Substitutions in a minibinder against a Lokiarchaeota GTP-binding protein

The target is a GTP-binding protein from Candidatus Lokiarchaeota.

Target sequence: MKQYSFKILLLGAPAVGKTSILYRFVKNEFSRDYITTIGINYLIKEITLESKNIAKLVIWDVAGQKKFKFLHKQYYEGTQGALIIFDLTRLNTYEEIEQWLSEMFGILNENIPFIIIGNKLDLVKDVSRSIDNKVVREYAEGKDSIYIETSAKTGENVEEAFRELTQRMIKYAS

Starting binder sequence: SEEREKMKEEIEETYEEFQELLQEYAEKEEKAETEEEEKEVKKLEKKIIKKYKKLDKLAMAFQQ

Backbone model:
Amino acid sequence: MKQYSFKILLLGAPAVGKTSILYRFVKNEFSRDYITTIGINYLIKEITLESKNIAKLVIWDVAGQKKFKFLHKQYYEGTQGALIIFDLTRLNTYEEIEQWLSEMFGILNENIPFIIIGNKLDLVKDVSRSIDNKVVREYAEGKDSIYIETSAKTGENVEEAFRELTQRMIKYAS
Amino acid sequence: SEEREKMKEEIEETYEEFQELLQEYAEKEEKAETEEEEKEVKKLEKKIIKKYKKLDKLAMAFQQ
């Protein structure tokens, strides 16, 4: 049995559903999930993996407000994985992904694992996707990443996103 | 345990202080016009960074 501790970030433009994904993932864990007007949260959660290994996650939900850019270096330092989240119904949130990646890797000296997340899958039934999922998948694969679509409302693929990131962080650390 | 509860209380207190500093920064950064006021905003940035580092360390330690 091995134990892992990881610091991870949720990155993305305002209102893509980062906080909602975080709440959907957590049920009974200790968390600072009190919502403030600032919108910066964190979560502490334990995941039990195959082979009885345990991953302990400290998850920072970083608001995408540019006024707090001075703090971004501190968020990125020591980070071992990230979810980069956009809203499936809002093209500008997808277009910002490259900026998030460039900022993070401009500070980090490591190619840490990350996953690109298209959130609000539940809305796609009523509102067309702002971008073809093949385009996003190809973009992610070109960055040695993967693409997962989620719904914080229904829970679809939320747990899978965190588990996949965790497995990738374990492989990277080994 | 009593030790774990004390850590939880310290995390919560540090988080509240962090949020208060962020709120103060947002208000003052938007209103800053003079060089003196901009220096005050920079001092707040340093305080916020220090508080973030404390909170991050506490959260990682709570995992153990």
């Amino acid at each position: 049995m091995k134990q892992y501790s990881f610091k991870i970030l949720l990155l993305g433009a305002p209102a893509v559903g980062k906080t909602s994904i975080l709440y959907r993932f957590v049920k009974n864990e200790f968390s600072r999930d009190y919502i403030t007007t600032i919108g910066i949260n964190y979560l502490i959660k334990e995941i039990t993996l195959e082979s009885k290994n345990i991953a302990k996650l400290v998850i920072w939900d970083v608001a995408g407000q540019k006024k707090f850019k001075f703090l971004h270096k501190q968020y990125y330092e020591g980070t071992q994985g990230a979810l980069i989240i956009f809203d499936l119904t809002r093209l500008n949130t997808y277009e910002e992904i490259e900026q998030w990646l460039s900022e993070m890797f401009g500070i980090l000296n490591e190619n840490i694992p990350f996953i690109i997340i298209g959130n609000k899958l539940d809305l796609v039934k009523d509102v067309s996707r702002s971008i073809d999922n093949k385009v996003v998948r190809e973009y992610a694969e070109g960055k040695d990443s993967i693409y997962i679509e989620t719904s914080a409302k229904t829970g679809e693929n939320v747990e899978e996103a965190f588990r996949e990131l965790t497995q990738r962080m374990i492989k990277y650390a080994s | 345990s009593e030790e774990r509860e004390k850590m939880k209380e310290e995390i919560e207190e540090t988080y509240e202080e962090f949020q208060e500093l962020l709120q103060e920064y947002a208000e003052k950064e938007e209103k800053a016009e003079t060089e003196e006021e901009e220096k005050e905003v920079k001092k707040l940035e340093k305080k916020i960074i220090k508080k973030y580092k404390k909170l991050d360390k506490l959260a990682m330690a709570f995992q153990q």

All structures and effects on binding described here come from computation, not from experiment.

1. Problem: Do the binder substitutions E45Y, I49Q and A59V leave binding unchanged? Solution: No, predicted binding goes down sharply, so the starting binder remains the working design. In the binder's second helix, Y45 still meets target F70 and V59 adds contact with target W60, but Q49 loses the isoleucine's contact with target F70. Less nonpolar cover for that ring may contribute, although simultaneous substitutions cannot be judged separately.

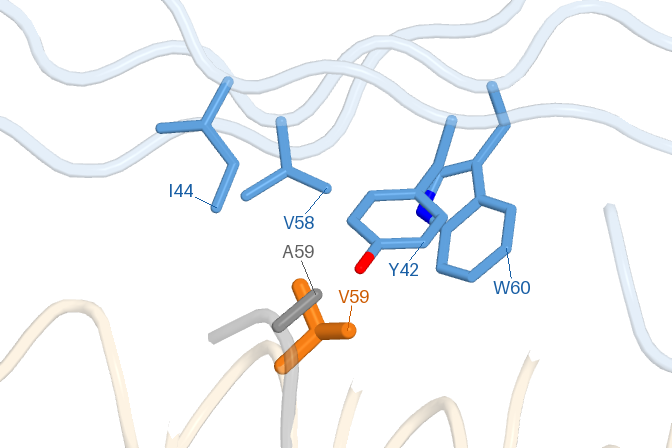
A59V beside target Y42, V58 and W60, with the old side chain gray, the new one orange and target residues blue. Only one of the repeated predictions is pictured each time, with dashes for its possible hydrogen bonds; the discussion ignores those that don't recur across predictions.

2. Problem: Which better describes the Y25I, I49E, F62I variant: a stronger binder than the working design, or a weaker one? Solution: A weaker one, by prediction, and it is set aside. In the first helix, I25 cannot make the tyrosine's hydrogen bond to the target K67 backbone and no longer reaches target F68. In the second, E49 puts a charge against target F70, and I62 trades packing with target I44 for a backbone hydrogen bond to target K56. The aromatic rings may offer reach that isoleucine lacks.

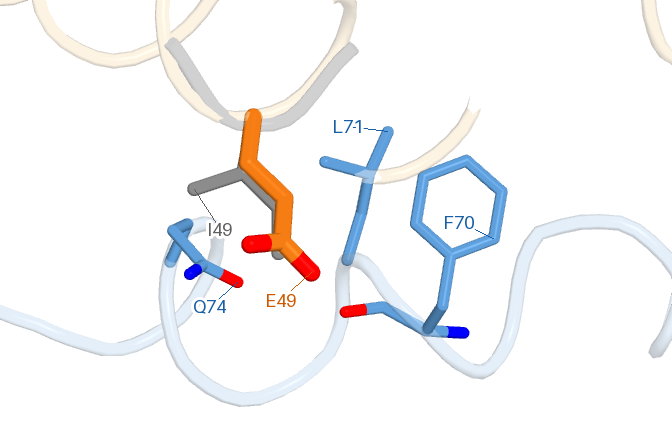
I49E with target F70, L71 and Q74.

3. Problem: What is the net effect on binding when the working design receives K43R, K53R and Q63I? Solution: A predicted net gain, and all three second-helix substitutions are carried forward. Position 43 stays off the interface, while R53 hydrogen-bonds to target Q74, which lysine only grazes. I63 gives up hydrogen bonds to target K56 and L57, but bonds through its backbone to target S5 and adds packing against target S5 and I44. A nonpolar side chain plausibly suits these strands, though R53 may share the credit.

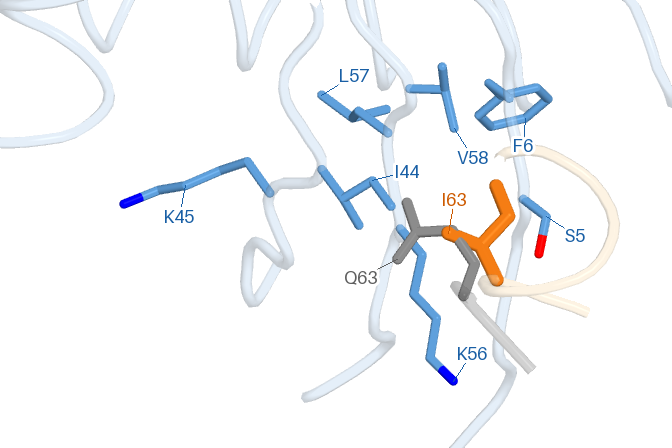
Q63I among target S5, I44, K56 and V58.

4. Problem: I'm curious whether I11E, Y15T and L22W leave the target bound more firmly than the working design does. Solution: No, less firmly in the model, and the variant is dropped. Along the first helix, E11 adds a hydrogen bond to target Y42, and W22 spreads across target I38, G39, I40, F68, F70 and L71. The short T15, however, loses the hydrogen bond to the target I40 backbone and most contact with target Y42. Losing the ring at position 15 may outweigh the added contacts.

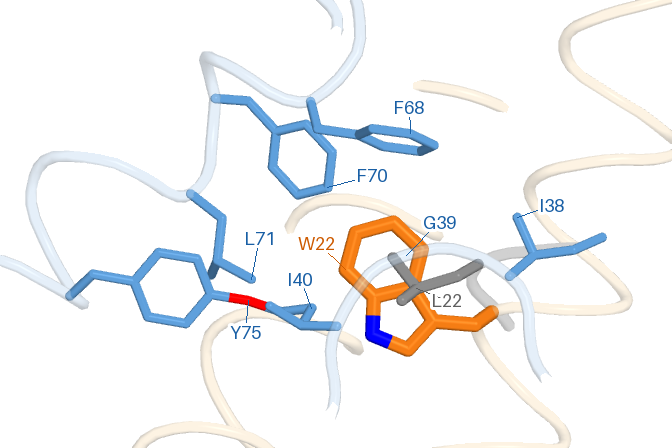
L22W with target I38, I40, F68, F70 and L71.

5. Problem: True or false: F18Y, E45I, Y52F and D56G together strengthen binding. Solution: False; predicted binding gets much weaker, and none is kept. Y18 and F52 gain packing with target L71, and I45 stays against target F70. But the second helix loses both the Y52 hydrogen bond and the D56 salt bridge to target K7, and the binder shifts, taking I11 and Y15 off target Y42. Glycine is a plausible culprit, since it removes the charge and tends to destabilize helices.

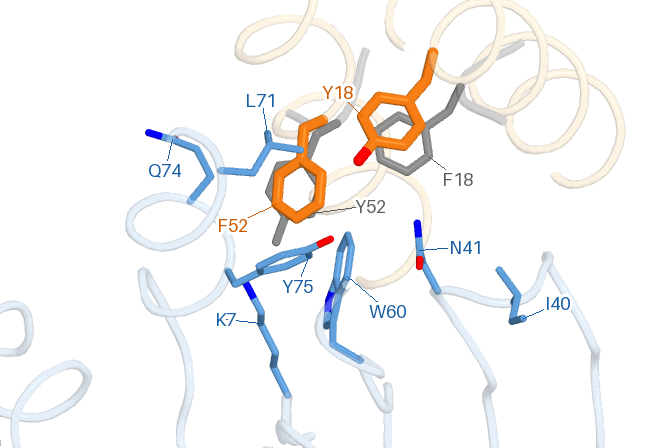
Y52F and F18Y with target K7, W60, L71 and Y75.

6. Problem: Relative to the working design, is the Q19L, E36K, A59Q variant a tighter or a looser binder? Solution: Tighter, as computed, and it becomes the working design. Where A59 meets only target V58, Q59 also reaches target Y42 and W60 and hydrogen-bonds to the latter. Glutamine offers both length and a polar tip, which may suit this aromatic patch. L19 only brushes the target and K36 makes no lasting contact, but their contributions cannot be excluded.

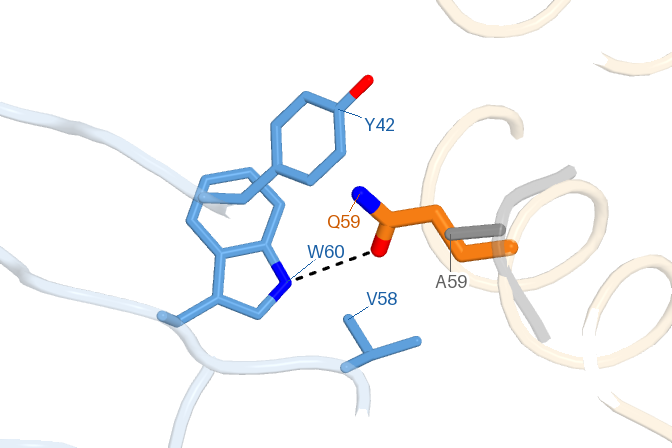
A59Q beside target Y42, V58 and W60.

7. Problem: Do Y15M, Y52F and Q59M leave binding unchanged? Solution: No, predicted binding goes down, and the working design stands. Each substitution removes a hydrogen bond: from position 15 to the target I40 backbone, from 52 to target K7, and from 59 to target W60. All the replacements still lie against the target, so nonpolar contact alone seems insufficient at one or more of these sites.

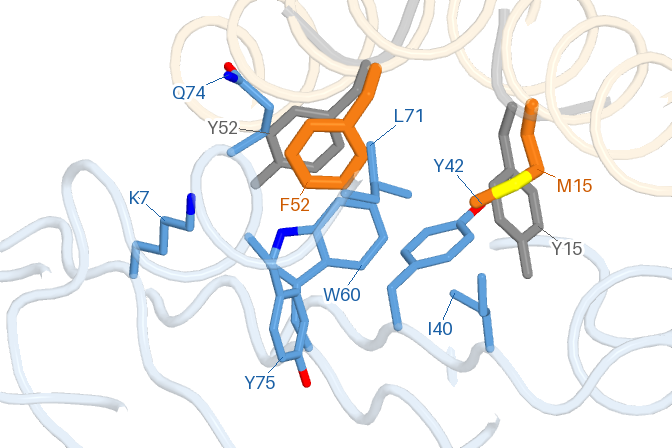
Y52F and Y15M with target K7, I40, Y42 and W60.

8. Problem: Is the Y15L, Q59L, M60D variant better described as a stronger or a weaker binder than the working design? Solution: A weaker one, by prediction, so it is discarded. The leucines keep contact with target Y42 but cannot hydrogen-bond to the target's I40 backbone or W60. Binder D60 loses the methionine's faint contacts. As in trial 7, aliphatic side chains may be poor replacements for the ring at 15 or the amide at 59.

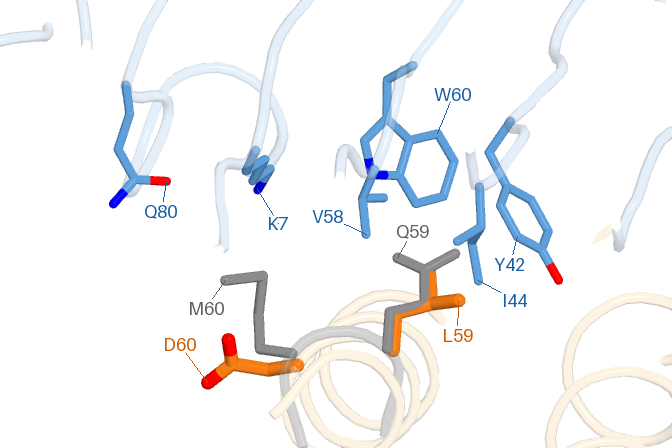
Q59L and M60D with target K7, Y42, V58 and W60.

9. Problem: What is the net effect of altering the working design with E12G, E45D, R53N and D56G? Solution: A net loss in predicted binding, and nothing is carried forward. D45 still touches target F70, but N53 loses the hydrogen bond to target Q74 and G56 loses the salt bridge to target K7. These missing polar links could explain the decline, as could the flexibility of a new glycine in each helix.

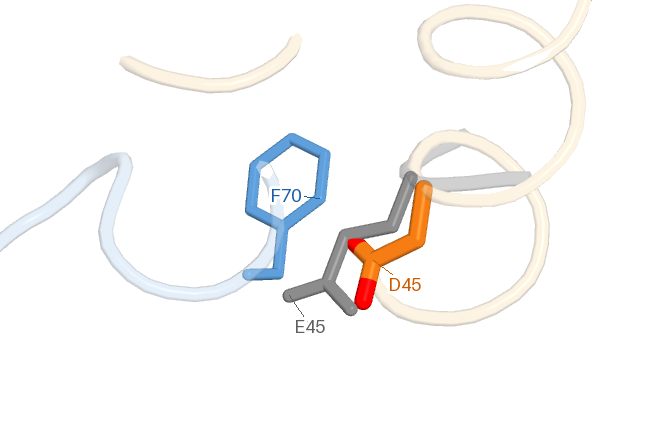
E45D beside target F70.

10. Problem: I would appreciate your insight: do K28L, E45R, I48S and Y52L leave the target bound more firmly? Solution: Yes, more firmly in the model, and this becomes the working design. L52 gives up the hydrogen bond to target K7 but adds target L71 to its contacts with target W60, Q74 and Y75. Leucine may fit this largely nonpolar pocket better. R45 and S48 both touch target F70, though S48 no longer reaches target L71, and L28 stays off the interface. No single substitution can be credited.

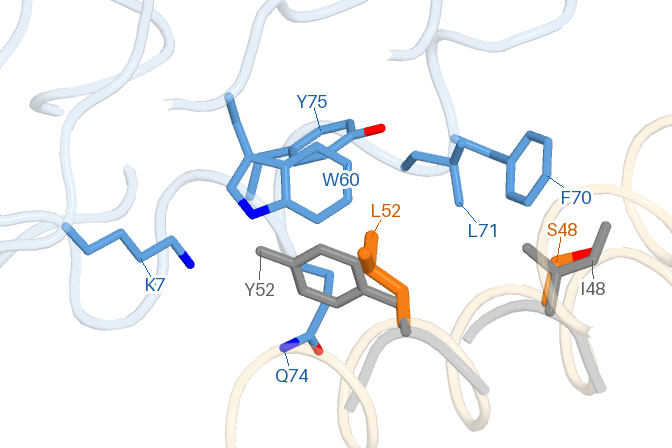
Y52L and I48S among target W60, F70, L71, Q74 and Y75.

11. Problem: True or false: F18Y, Y25F and I63V strengthen binding. Solution: False; computed binding gets weaker, and the working design is retained. Y18 adds a hydrogen bond to target Y75, and V63 keeps the isoleucine's partners. F25, lacking a hydroxyl, loses the bond to the target K67 backbone, while binder Y15, L55 and Q59 lose packing against target W60. Either loss could account for the result.

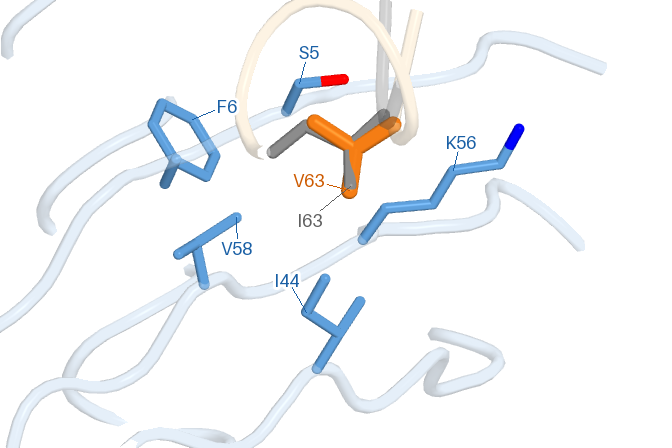
I63V with target S5, K56 and V58.

12. Problem: Compared with the working design, is the E12V, Y15F, R45F, Q64V variant tighter or looser? Solution: Far looser, by prediction, and it is not adopted. V12 and F15 lack the groups that hydrogen-bond to target Y42 and the target I40 backbone. F45 replaces an arginine beside target F70, and V64 sits at the binder's tip. The variant cannot be placed reliably on the target, so there are no new contacts to explain the drop.

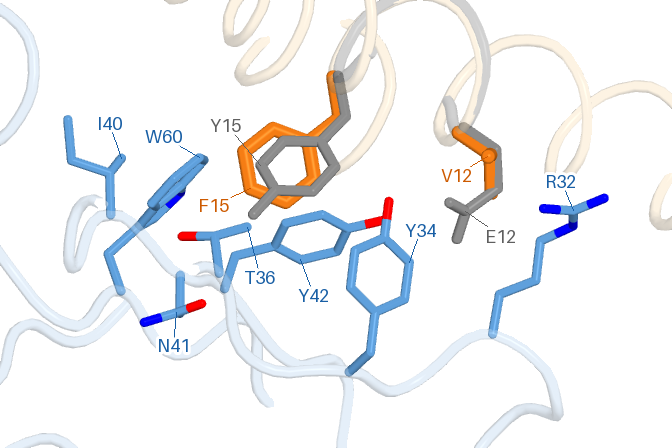
Y15F and E12V, with the variant laid onto the working design's pose, near target I40, Y42 and W60.

13. Problem: Do I11F, E12K, L52I and I63M leave binding unchanged? Solution: No, predicted binding falls steeply, and the working design stays. F11 keeps contact with target Y42, but K12 loses the hydrogen bond to it, and M63 loses the backbone bond to target S5. I52 no longer reaches target W60 or L71. Isoleucine branches closer to the backbone than leucine, so shape may matter in this pocket as well as hydrophobicity.

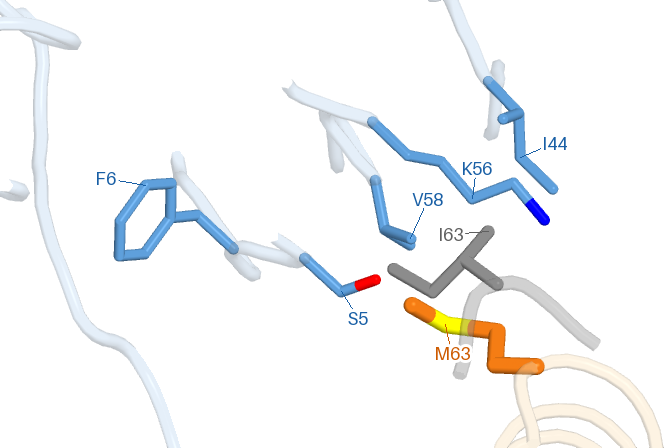
I63M with target S5, K56 and V58.

14. Problem: Which better describes the F18Y, I49L, D56N variant: stronger than the working design, or weaker? Solution: Much weaker, as modelled, and it is set aside. Y18 hydrogen-bonds to target Y75 and L49 adds contact with target L71, but the neutral N56 rests against target W60 without the salt bridge to target K7. That loss echoes trials 5 and 9, suggesting that the charge matters. Binder Y15 and L55 also leave target W60, as they do alongside F18Y in trial 11.

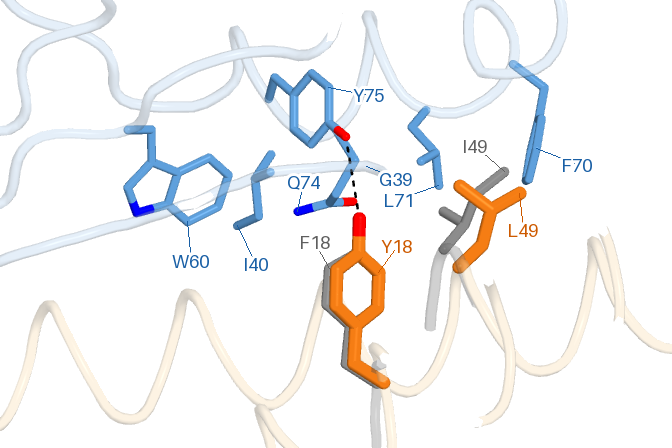
F18Y and I49L with target I40, F70, L71 and Y75.

15. Problem: What net effect do E29D, S48E and Q64N have on binding? Solution: A predicted net loss, so none is kept. D29 remains at the fringe near target K67, E48 still touches target F70, and N64 gains a hydrogen bond to target S5. A carboxylate beside a nonpolar ring may be costly, and binder L22 and Y25 lose packing with target L71 and K67 respectively, but the contacts give no clear cause.

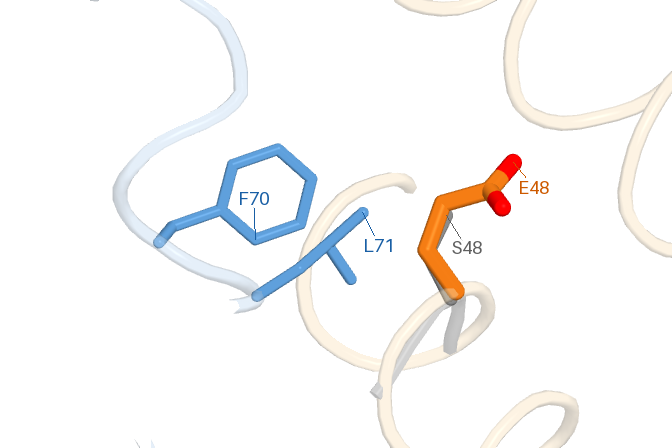
S48E beside target F70 and L71.

16. Problem: I wonder whether L22K, R45F and M60Q leave the target held more firmly than the working design does. Solution: No, far less firmly by prediction, and the variant is dropped. The binder adopts a different pose. K22 leaves the leucine's nonpolar partners, target I38, F68 and L71, and hydrogen-bonds to the target's I40 backbone and N41. F45 takes over part of that patch, and Q60 bonds to the target S5 backbone. The cost of burying a lysine may drive this rearrangement.

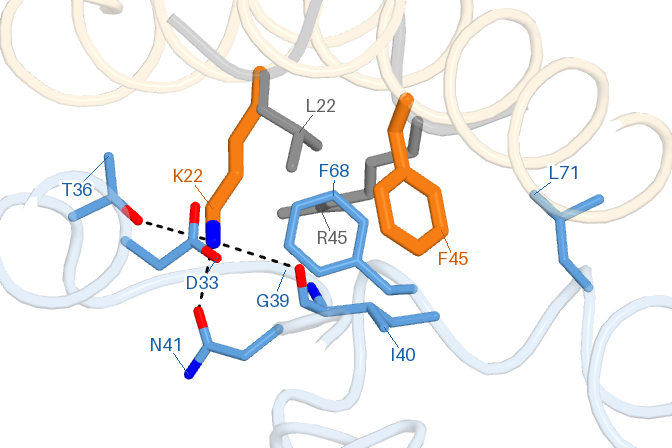
L22K and R45F, with the old binder laid onto the new pose, near target I40, N41, F68 and L71.

17. Problem: True or false: K8F, Y15M, R53Q and Q59Y strengthen binding. Solution: False; predicted binding weakens, and the working design stands. F8 moves from target F30 to target R32, and Q53 preserves the hydrogen bond to target Q74. M15 loses the bond to the target I40 backbone, and neither M15 nor Y59 engages target W60. This again points, without proof, to positions 15 and 59.

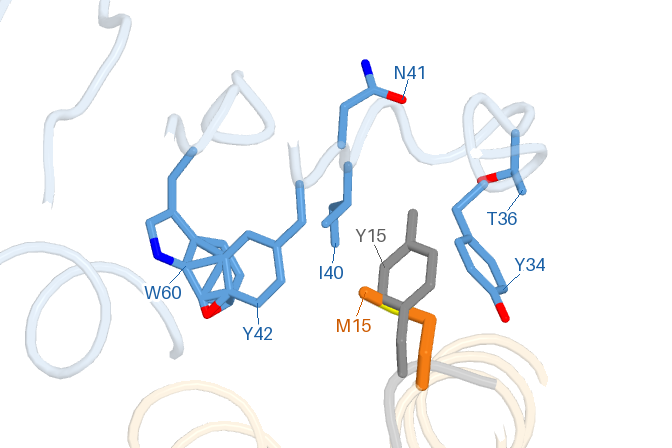
Y15M with target Y34, I40, Y42 and W60.

18. Problem: Relative to the working design, is the K8A, E29Q, R53E variant a tighter or a looser binder? Solution: Neither; predicted affinity is about the same, and the substitutions are not adopted. A8 loses contact with target F30, Q29 stays peripheral, and E53 touches target Q74 without hydrogen-bonding to it. The lost interactions at positions 8 and 53 therefore appear dispensable here.

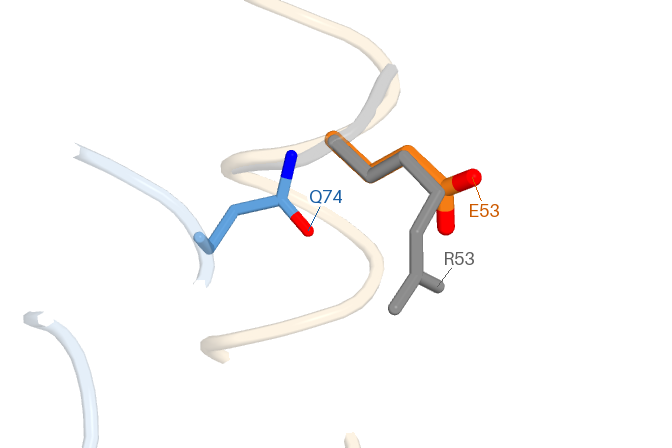
R53E beside target Q74.

19. Problem: Do K8H, Y15F, F18M and F62M leave binding unchanged? Solution: Yes, predicted binding is essentially unchanged, and the working design is retained. F15 loses the hydrogen bond to the target backbone but lies against target I40, Y42 and W60, suggesting that the ring matters more than the hydroxyl. M18 switches from target L71 to target W60, H8 leaves target F30, and M62 only skims target I44.

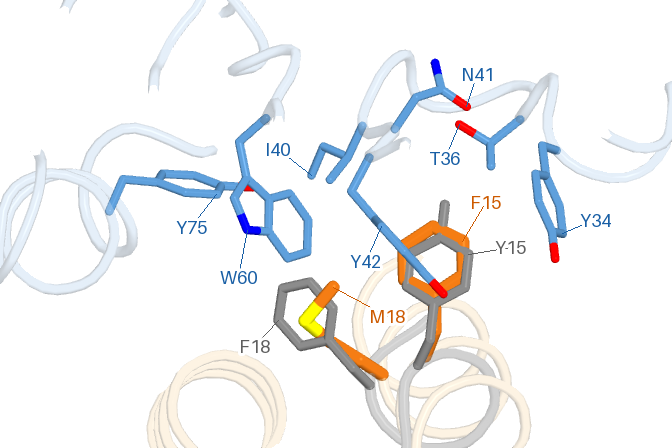
Y15F and F18M with target I40, Y42, W60 and Y75.

The best design overall is the working design from trial 10, which is predicted to bind far better than the start. It carries K43R, K53R and Q63I from trial 3; Q19L, E36K and A59Q from trial 6; and K28L, E45R, I48S and Y52L from trial 10.

Final binder sequence: SEEREKMKEEIEETYEEFLELLQEYAELEEKAETEKEEKEVKRLRKKSIKKLRKLDKLQMAFIQ

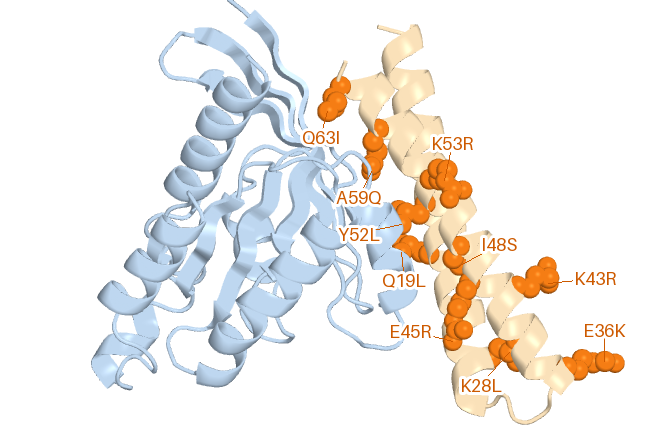
The whole final complex, with the target pale blue, the binder pale orange and side chains that differ from the start as orange spheres.

Because every trial combines substitutions, the target's preferences are inferences. On the binder's first helix, the predictions favor an aromatic ring at 15 against target Y42 and W60, leucine at 22 against target I38, F68 and L71, and tyrosine at 25 to reach the target K67 backbone. Glutamate at 12 may help by bonding to target Y42. On the second helix, they favor isoleucine at 49 against target F70, leucine at 52 among target W60, L71, Q74 and Y75, aspartate at 56 opposite target K7, glutamine at 59 to bond with target W60, and isoleucine at 63 over target S5, K56 and V58. Binder positions 8 and 53 appear more tolerant.

The predictions disfavor variants that remove the ring at 15 or the charge at 56, put lysine or tryptophan at 22, put tyrosine at 18, or introduce glycine into the helices. Overall, they favor well-fitted nonpolar side chains supported by specific polar links, and extra contacts alone do not reliably improve computed binding.